# Reshaping a nanobody against a DUF6894 protein

The starting design is a 125-residue nanobody, modelled against a helix and nearby strands of a DUF6894 domain-containing protein from a Sphingomonadales bacterium. All structures and binding effects described here are predicted by computation, not measured.

Target sequence: MPVYHFHVVDEGTMSTPEVCEFANLSVARAEAVRLFGGLVRDRPNIRHDDELCVRVTDDCGLALFDLTLIVTEAPVLRAPIQPIA

Starting nanobody: DVQLVESGGGSVQAGGSLRLSCAASGKTSSFYYMGWFRQAPGKEREGVAAGSILDGKTYYADSVKGRFTVSLDNAENTVYLQMNSLKPEDTALYYCAAARLFSDLWLSGRNWAYWGQGTQVTVSS

Folding the sequences together gives this model.
Amino acid sequence: MPVYHFHVVDEGTMSTPEVCEFANLSVARAEAVRLFGGLVRDRPNIRHDDELCVRVTDDCGLALFDLTLIVTEAPVLRAPIQPIA
Amino acid sequence: DVQLVESGGGSVQAGGSLRLSCAASGKTSSFYYMGWFRQAPGKEREGVAAGSILDGKTYYADSVKGRFTVSLDNAENTVYLQMNSLKPEDTALYYCAAARLFSDLWLSGRNWAYWGQGTQVTVSS
């Protein structure tokens, strides 16, 4: 059964990849979407400068797809630009 | 850290019923599935039933379909296993488990990160 690696980038932190078996890429993609939904649900205050991504590779490290959250806010709603810390 | 505490095990005659509970505590945002596994003496641990915290979908091993029902109480971080029409072959140590991803090979337990200590279920003839 094909093996997939799930990499999560959350607030600039990449987790150790989780390894799971799925019948095919379509099933793996569906689970990645469910994972992404859970991560988004846990982040109600996410903003345009926040980072959330799920990257899925095969067992050989080939990148298969990315799920990336993009939040676009009107300029008038953005917080003042802060010095890079 | 995540802690899982099972309860509700015991002895019952064949045809009887038991209800298991498992309460999760600690960093419960670390998982999106809870479920039940069991291990009989001399056998490998096997998946029994599982549920998704996100959408409530449930999954069962073929050997328990129609007899066992898994349910989740997300407000209490608790999973239940209602076991009906119990048979002697259901005798095992039952474990609660939790996972972030639900593999197609979930029955093996290999991708489940958090485990309880187990509660004994004994079904006599």

Numbering is sequential along each chain. The nanobody's CDR1 and CDR2 loops face the target helix, where binder Y32 rests on L35 and G38. CDR3 stretches from that helix across the strand carrying target E18, C20 and E21. Each variant is made from the current lead, initially this design, and compared with it.

## Around the helix and strand

What do S29G, S103A and D104H do together? Binder S29 grazes target D42, S103 hydrogen-bonds to the E21 backbone, and D104 packs against M1 and F22 while bonding to the E21 and A23 backbones. Predicted affinity decreases. G29 gains a backbone hydrogen bond to target D42, but A103 and H104 make only glancing contact. The lost CDR3 hydrogen bonds are a plausible cause.

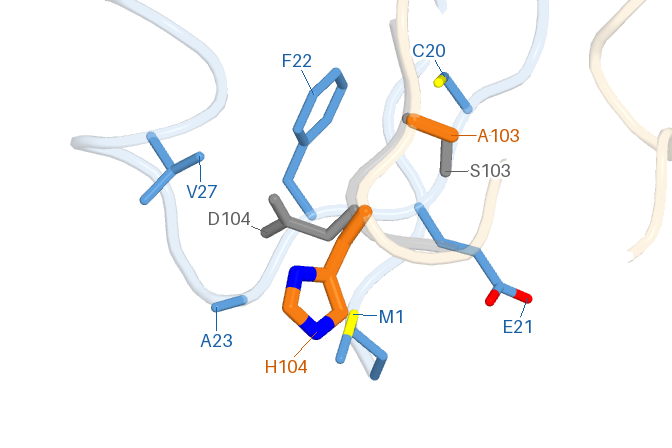
D104H and S103A near target M1, E21, F22 and A23, with old side chains in gray, new ones in orange and target residues in blue. The close-ups each come from a single predicted structure, whose polar contacts are dashed; the text goes by what most predictions agree on, which may be fewer bonds.

How does CDR2 take I53V and L54T? I53 brushes target R41, and L54 lies against G38. The variant ranks far lower. V53 has no steady contact, and T54 sits against R41 instead. The shorter side chains may cover the helix less well.

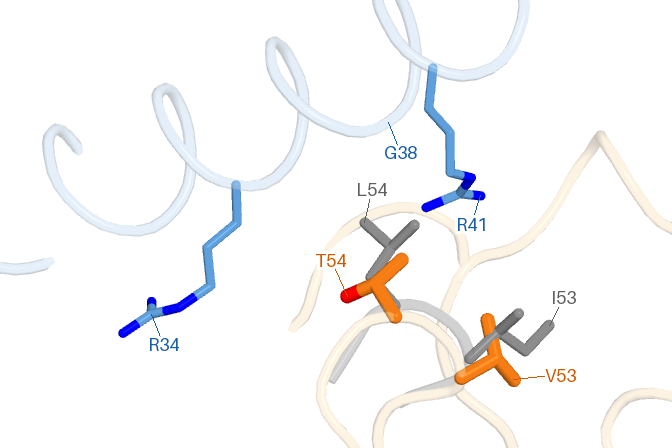
L54T and I53V beside target R34, G38 and R41.

What about Y32Q with D104L? Y32 covers target L35 and G38 and hydrogen-bonds to D42 and the G38 backbone, while D104 holds the E21 and A23 backbones. The pair scores far below the current lead. No reliable bound arrangement emerges, perhaps because two well-separated anchors change at once.

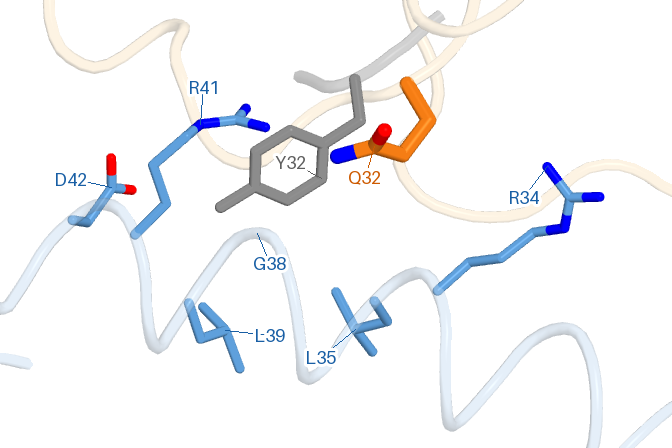
Y32Q near target L35, G38 and D42.

Do L105F and N111D make a difference? L105 rests on target M1 and E21, while N111 touches C20 and hydrogen-bonds to E21. The ranking is about the same. F105 extends its packing to target F22, whereas D111 loses the hydrogen bond and puts a negative charge near E21. A gain and a penalty may cancel.

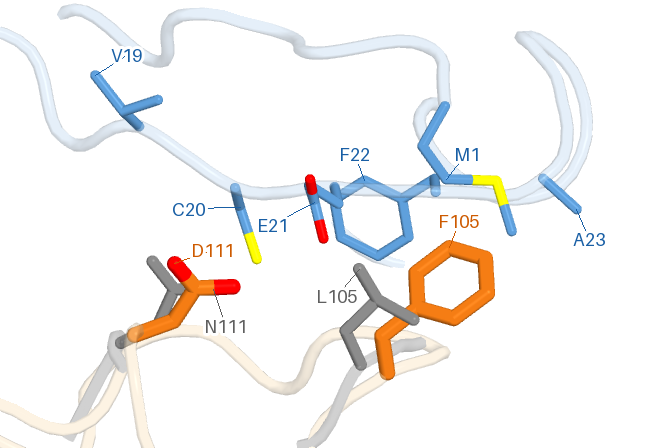
L105F and N111D near target M1, C20, E21 and F22.

## The interface rim and its helix side

What happens with A113K? This CDR3 alanine has no steady target contact. Predicted affinity increases, and the variant becomes the current lead. The lysine has no steady contact in this model either, so direct interactions do not explain the gain, though positive charge might suit the acidic surface.

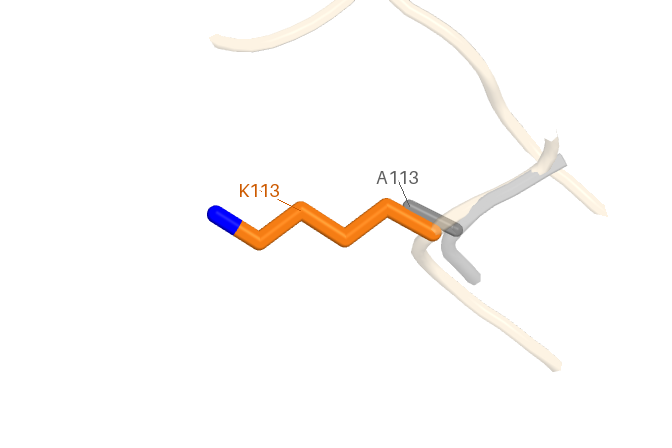
A113K, with no target residue close enough to draw.

How does Y32E fare? The tyrosine packs on target L35 and G38 and now hydrogen-bonds to D42 and the backbones of G38 and L39. The variant is predicted to bind far worse. E32 forms a salt bridge with target R41, and binder D55 forms one with R34, but the tyrosine's contacts are gone. Exposed charge pairs apparently cannot replace a ring lying on the helix with its hydroxyl anchored.

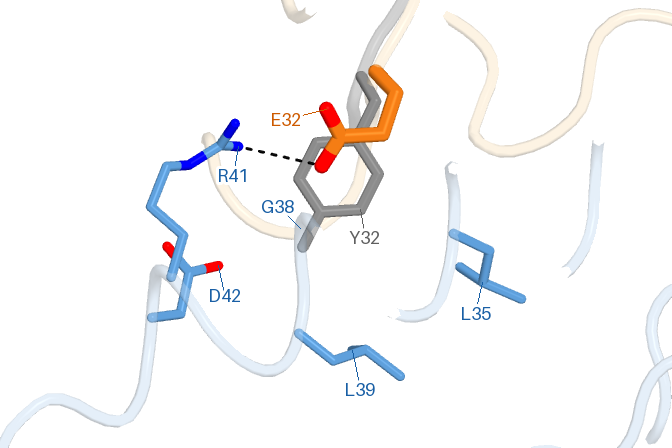
Y32E near target L35, G38, L39, R41 and D42.

What does S108K do? S108, in CDR3, makes no lasting target contact. The ranking is essentially unchanged, and the change is not kept. K108 also stays clear of the target, so extra positive charge does not seem sufficient by itself.

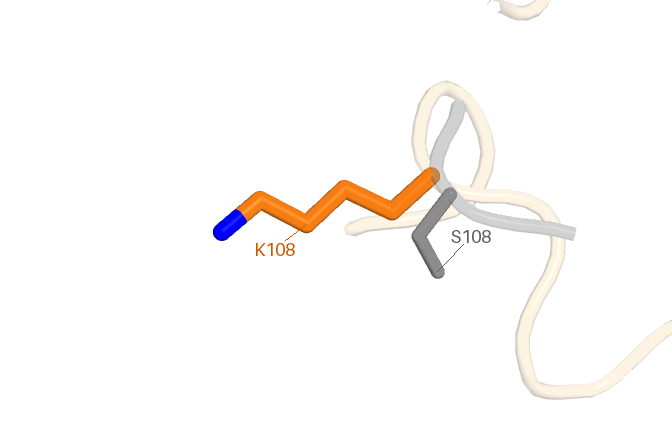
S108K, with no target residue within drawing range.

What if S108K comes with S30G and L101V? Neither serine has a steady contact, while L101 nestles among target F6, E18, C20, E31 and L35. This variant ranks higher, and all three changes carry forward. V101 keeps those partners except L35, G30 skims L35 and L39, and K108 remains out of contact. Binder Y32 gains packing on target D42 and R100 on V8, while L54 shifts from G38 to R34. A smaller side chain at 101 or a more flexible CDR1 may help the loops settle, but their effects are not separated.

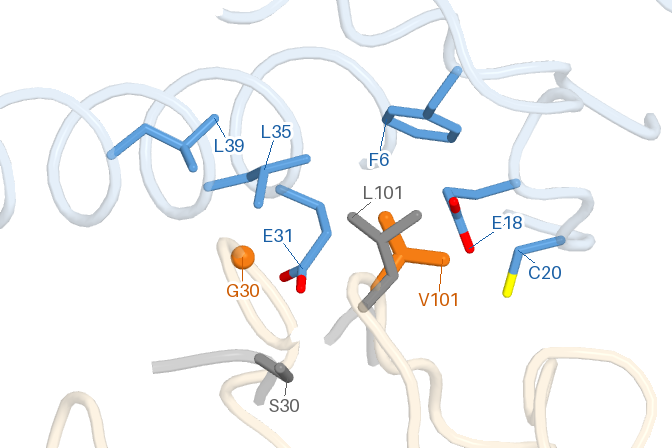
L101V and S30G near target F6, E18, C20, E31, L35 and L39.

Where do F31M and A99S take the design? Binder F31 only grazes target E18, and A99 has no steady contact. The pair scores above the current lead and replaces it. M31 has no steady contact and S99 merely brushes E18, but binder R100 gains a backbone hydrogen bond to E18, N111 bonds to the E21 backbone, and K108 forms a salt bridge with E21. Despite some lost contacts, including R100's with target V8 and S15, CDR3 may now sit better along the strand.

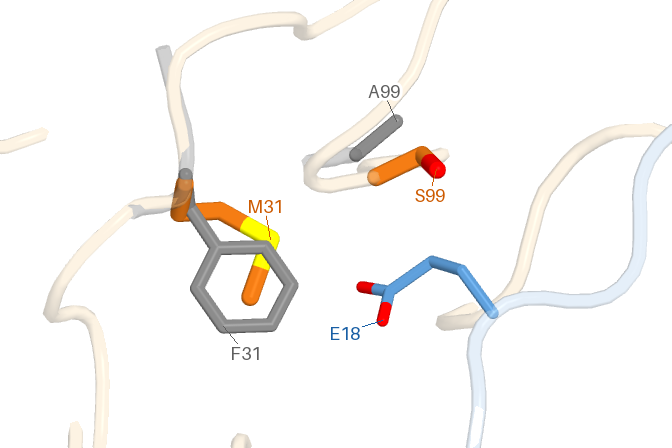
F31M and A99S with target E18.

What follows from K27L and Y33F? K27 lightly touches target T13, and Y33 hydrogen-bonds to E31. The variant is predicted to bind worse. L27 has no steady contact, F33 packs against target R34, and binder Y32 slips off L35. Phenylalanine lacks the hydroxyl that can bond to E31, a likely cost, although K27L may contribute.

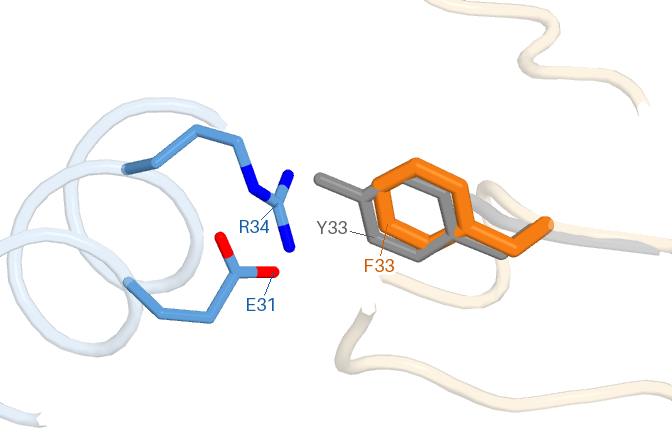
Y33F beside target E31 and R34.

What does the reversion K113A show? In the current lead, K113 now lies along target T16, P17 and E18, with hydrogen bonds to T16 and a salt bridge to E18. The variant ranks about level, and K113 stays. Alanine retains only packing on E18, so the lysine's many contacts seem to add little in this background.

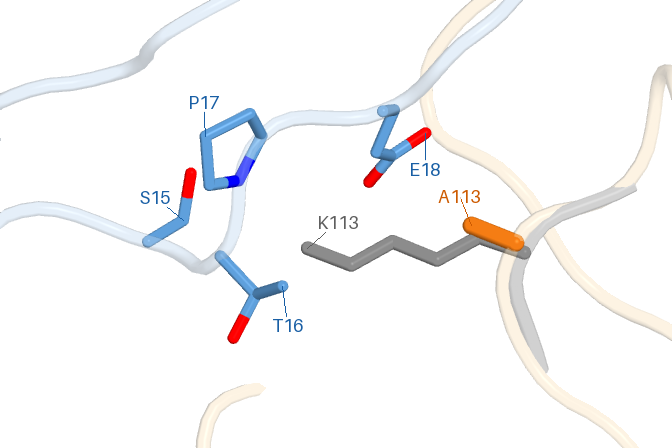
K113A near target T16, P17 and E18.

## CDR3 and its CDR1 neighbours

How do F102L, S103Y and N111Y behave together? The F102 backbone hydrogen-bonds to target E31, S103 bonds to the E21 backbone and touches F22, and N111 packs on C20 and E21, bonding to the latter's side chain and backbone. Predicted affinity decreases sharply. Y103 reaches target M1, F22 and V27, and Y111 keeps a bond to E21, but the bonds from these positions to E31 and the E21 backbone disappear. The larger rings may disturb the loop's close fit.

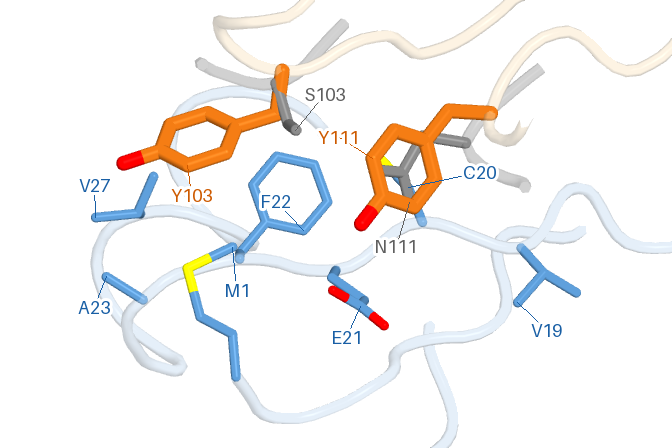
N111Y and S103Y near target M1, C20, E21, F22 and V27.

What comes of Y33W and V101T? Y33 bonds to target E31, and V101 sits among F6, E18, C20 and E31. The variant ranks far lower, with no dependable binding position. Tryptophan adds bulk and removes a hydroxyl, while threonine puts a polar group against a partly nonpolar patch. Either could be responsible.

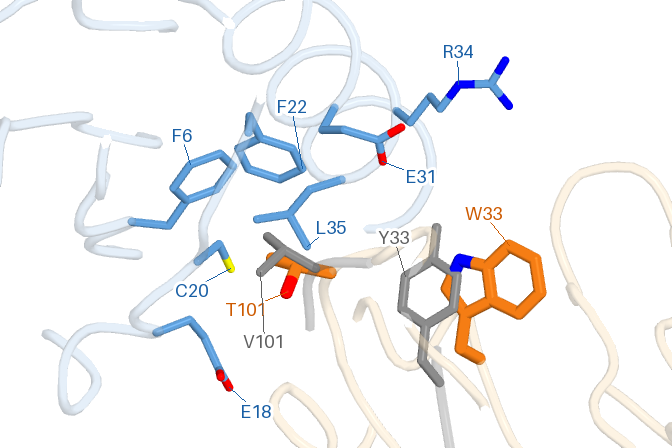
V101T and Y33W near target F6, C20, E31 and L35.

And F102V with R110W and N111V? F102 bonds through its backbone to target E31, R110 lies against E21, and N111 hydrogen-bonds to E21 beside C20. The combination scores far below the current lead, and its placement on the target is uncertain. Surrounding the acidic E21 with more hydrophobic side chains may contribute.

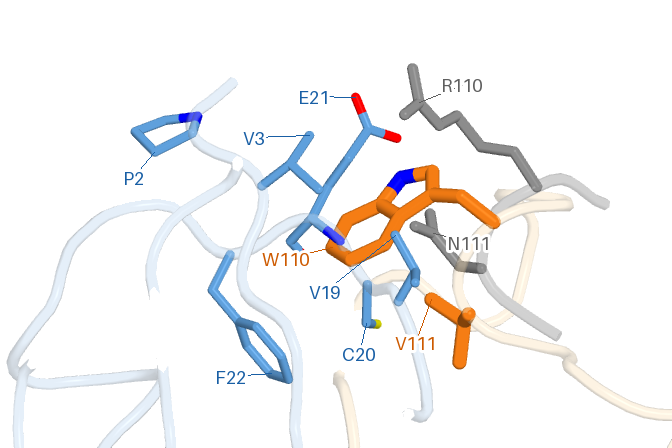
R110W and N111V, laid onto the earlier design's pose, near target C20, E21 and F22.

What is the effect of R100L, V101L and L105G? R100 packs on target E18 and L35 and holds E18 by a salt bridge and a backbone hydrogen bond. V101 occupies the patch by F6 and C20, and L105 covers M1 and E21. Predicted binding is much worse. L100 keeps the packing but neither polar link, L101 additionally reaches L35, and G105 loses contact. The missing charge pair and lost packing at 105 are both plausible costs.

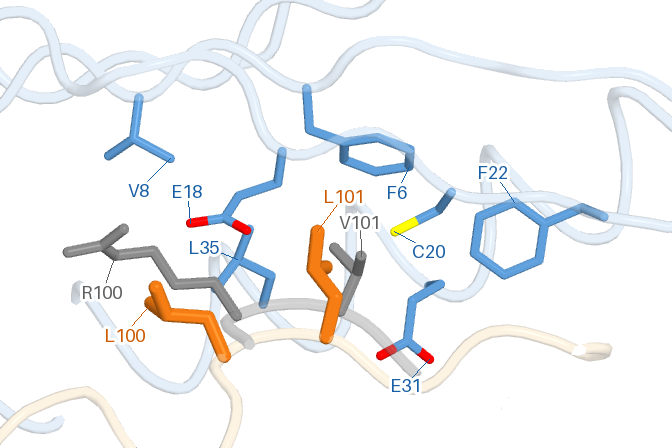
V101L and R100L near target F6, E18, C20 and L35.

What does S103W do alone? The serine bonds to the target's E21 backbone and touches F22. The variant ranks far lower. W103 packs against target M1 and F22 but loses that hydrogen bond, and binder R100 loses its backbone bond to E18. Together with the earlier variants carrying alanine or tyrosine here, this suggests the site suits a small hydrogen-bonding side chain.

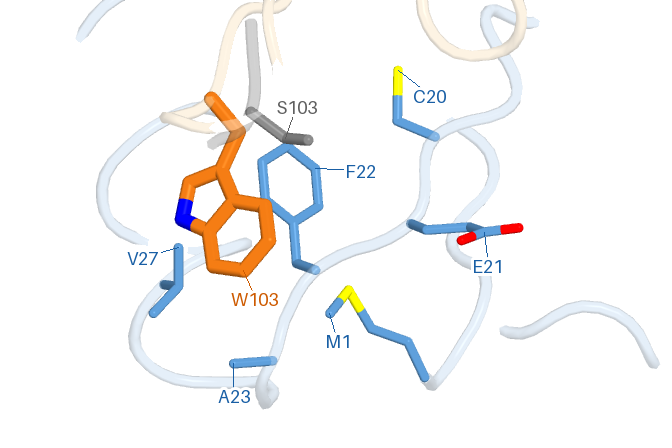
S103W near target M1, E21 and F22.

How do S29I, V101L and K108L combine? S29 now hydrogen-bonds to target D10, V101 packs by F6 and C20, and K108 pairs with E21. Predicted affinity decreases greatly. I29 has no steady contact, L101 keeps the valine's partners, and L108 only skims E21. Binder Y32 also loses its hold on L35 and G38, so a displaced CDR1 may be part of the cost.

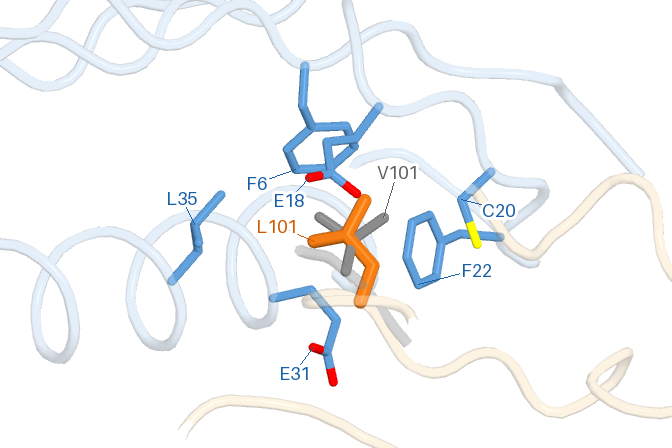
V101L near target F6, E18, C20 and E31.

What about Y32W and R100D? Y32 lies on the helix at target L35 and G38, bonding to D42, while R100 pairs with E18. The variant scores far below the current lead and yields no trustworthy complex. Tryptophan lacks the tyrosine hydroxyl, and aspartate could repel E18, but their shares are unknown.

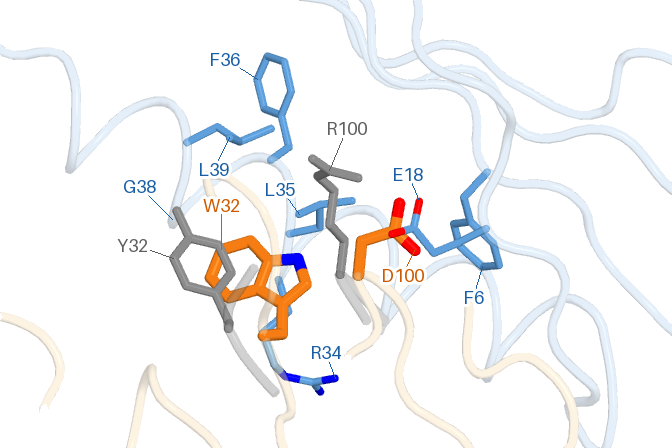
Y32W and R100D, laid onto the earlier design's pose, near target E18, L35 and G38.

What does K108L do by itself? K108 forms a salt bridge with target E21. The ranking barely moves, and the lysine stays. L108 only grazes E21, but binder R110 takes up a salt bridge there and may compensate. This points toward S29I, V101L or the combination as the cause of the earlier three-change loss.

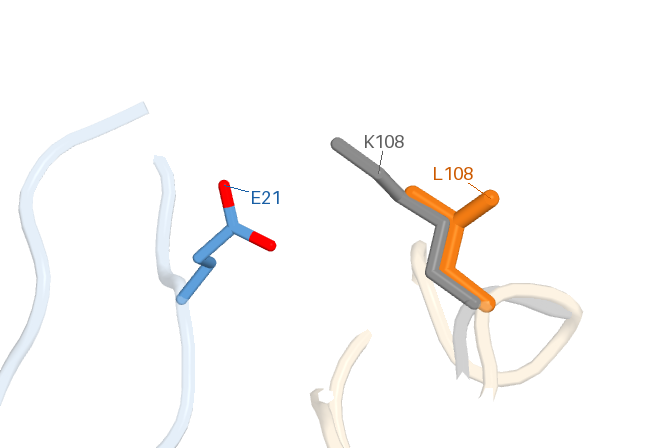
K108L beside target E21.

## What the target wants from a binder

The best design carries S30G, F31M, A99S, L101V, S108K and A113K. It ranks far higher than the start, and its interface is predicted with confidence.

Final nanobody: DVQLVESGGGSVQAGGSLRLSCAASGKTSGMYYMGWFRQAPGKEREGVAAGSILDGKTYYADSVKGRFTVSLDNAENTVYLQMNSLKPEDTALYYCAASRVFSDLWLKGRNWKYWGQGTQVTVSS

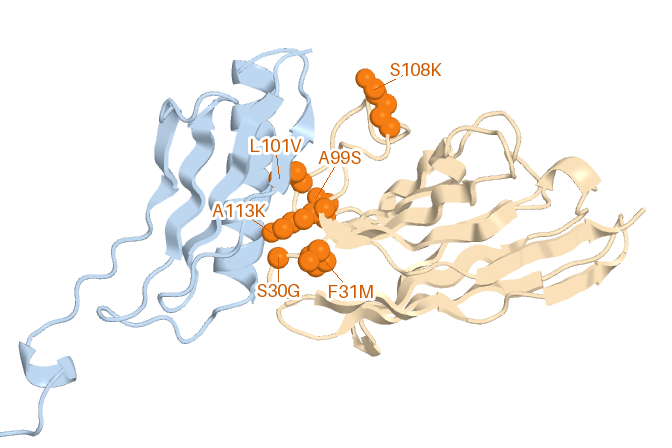
The final complex, with the target in pale blue, the binder in pale orange and side chains that differ from the start as orange spheres.

The clearest predicted preferences are tyrosine at binder position 32, covering the target helix and bonding to D42, and a small serine at 103, bonding to the E21 backbone. Evidence from combined changes also favors Y33 toward target E31, L54 against the helix, R100 paired with E18, and a compact nonpolar valine at 101 by F6 and C20. N111 is a fitting polar partner for target E21, although a variant with aspartate there holds level. The lysines at 108 and 113 each appear dispensable in the final design.

The predictions favor avoiding bulky rings at 103, an acid in place of Y32, and changes that give up hydrogen bonds to the target's strand backbone for extra hydrophobic contact.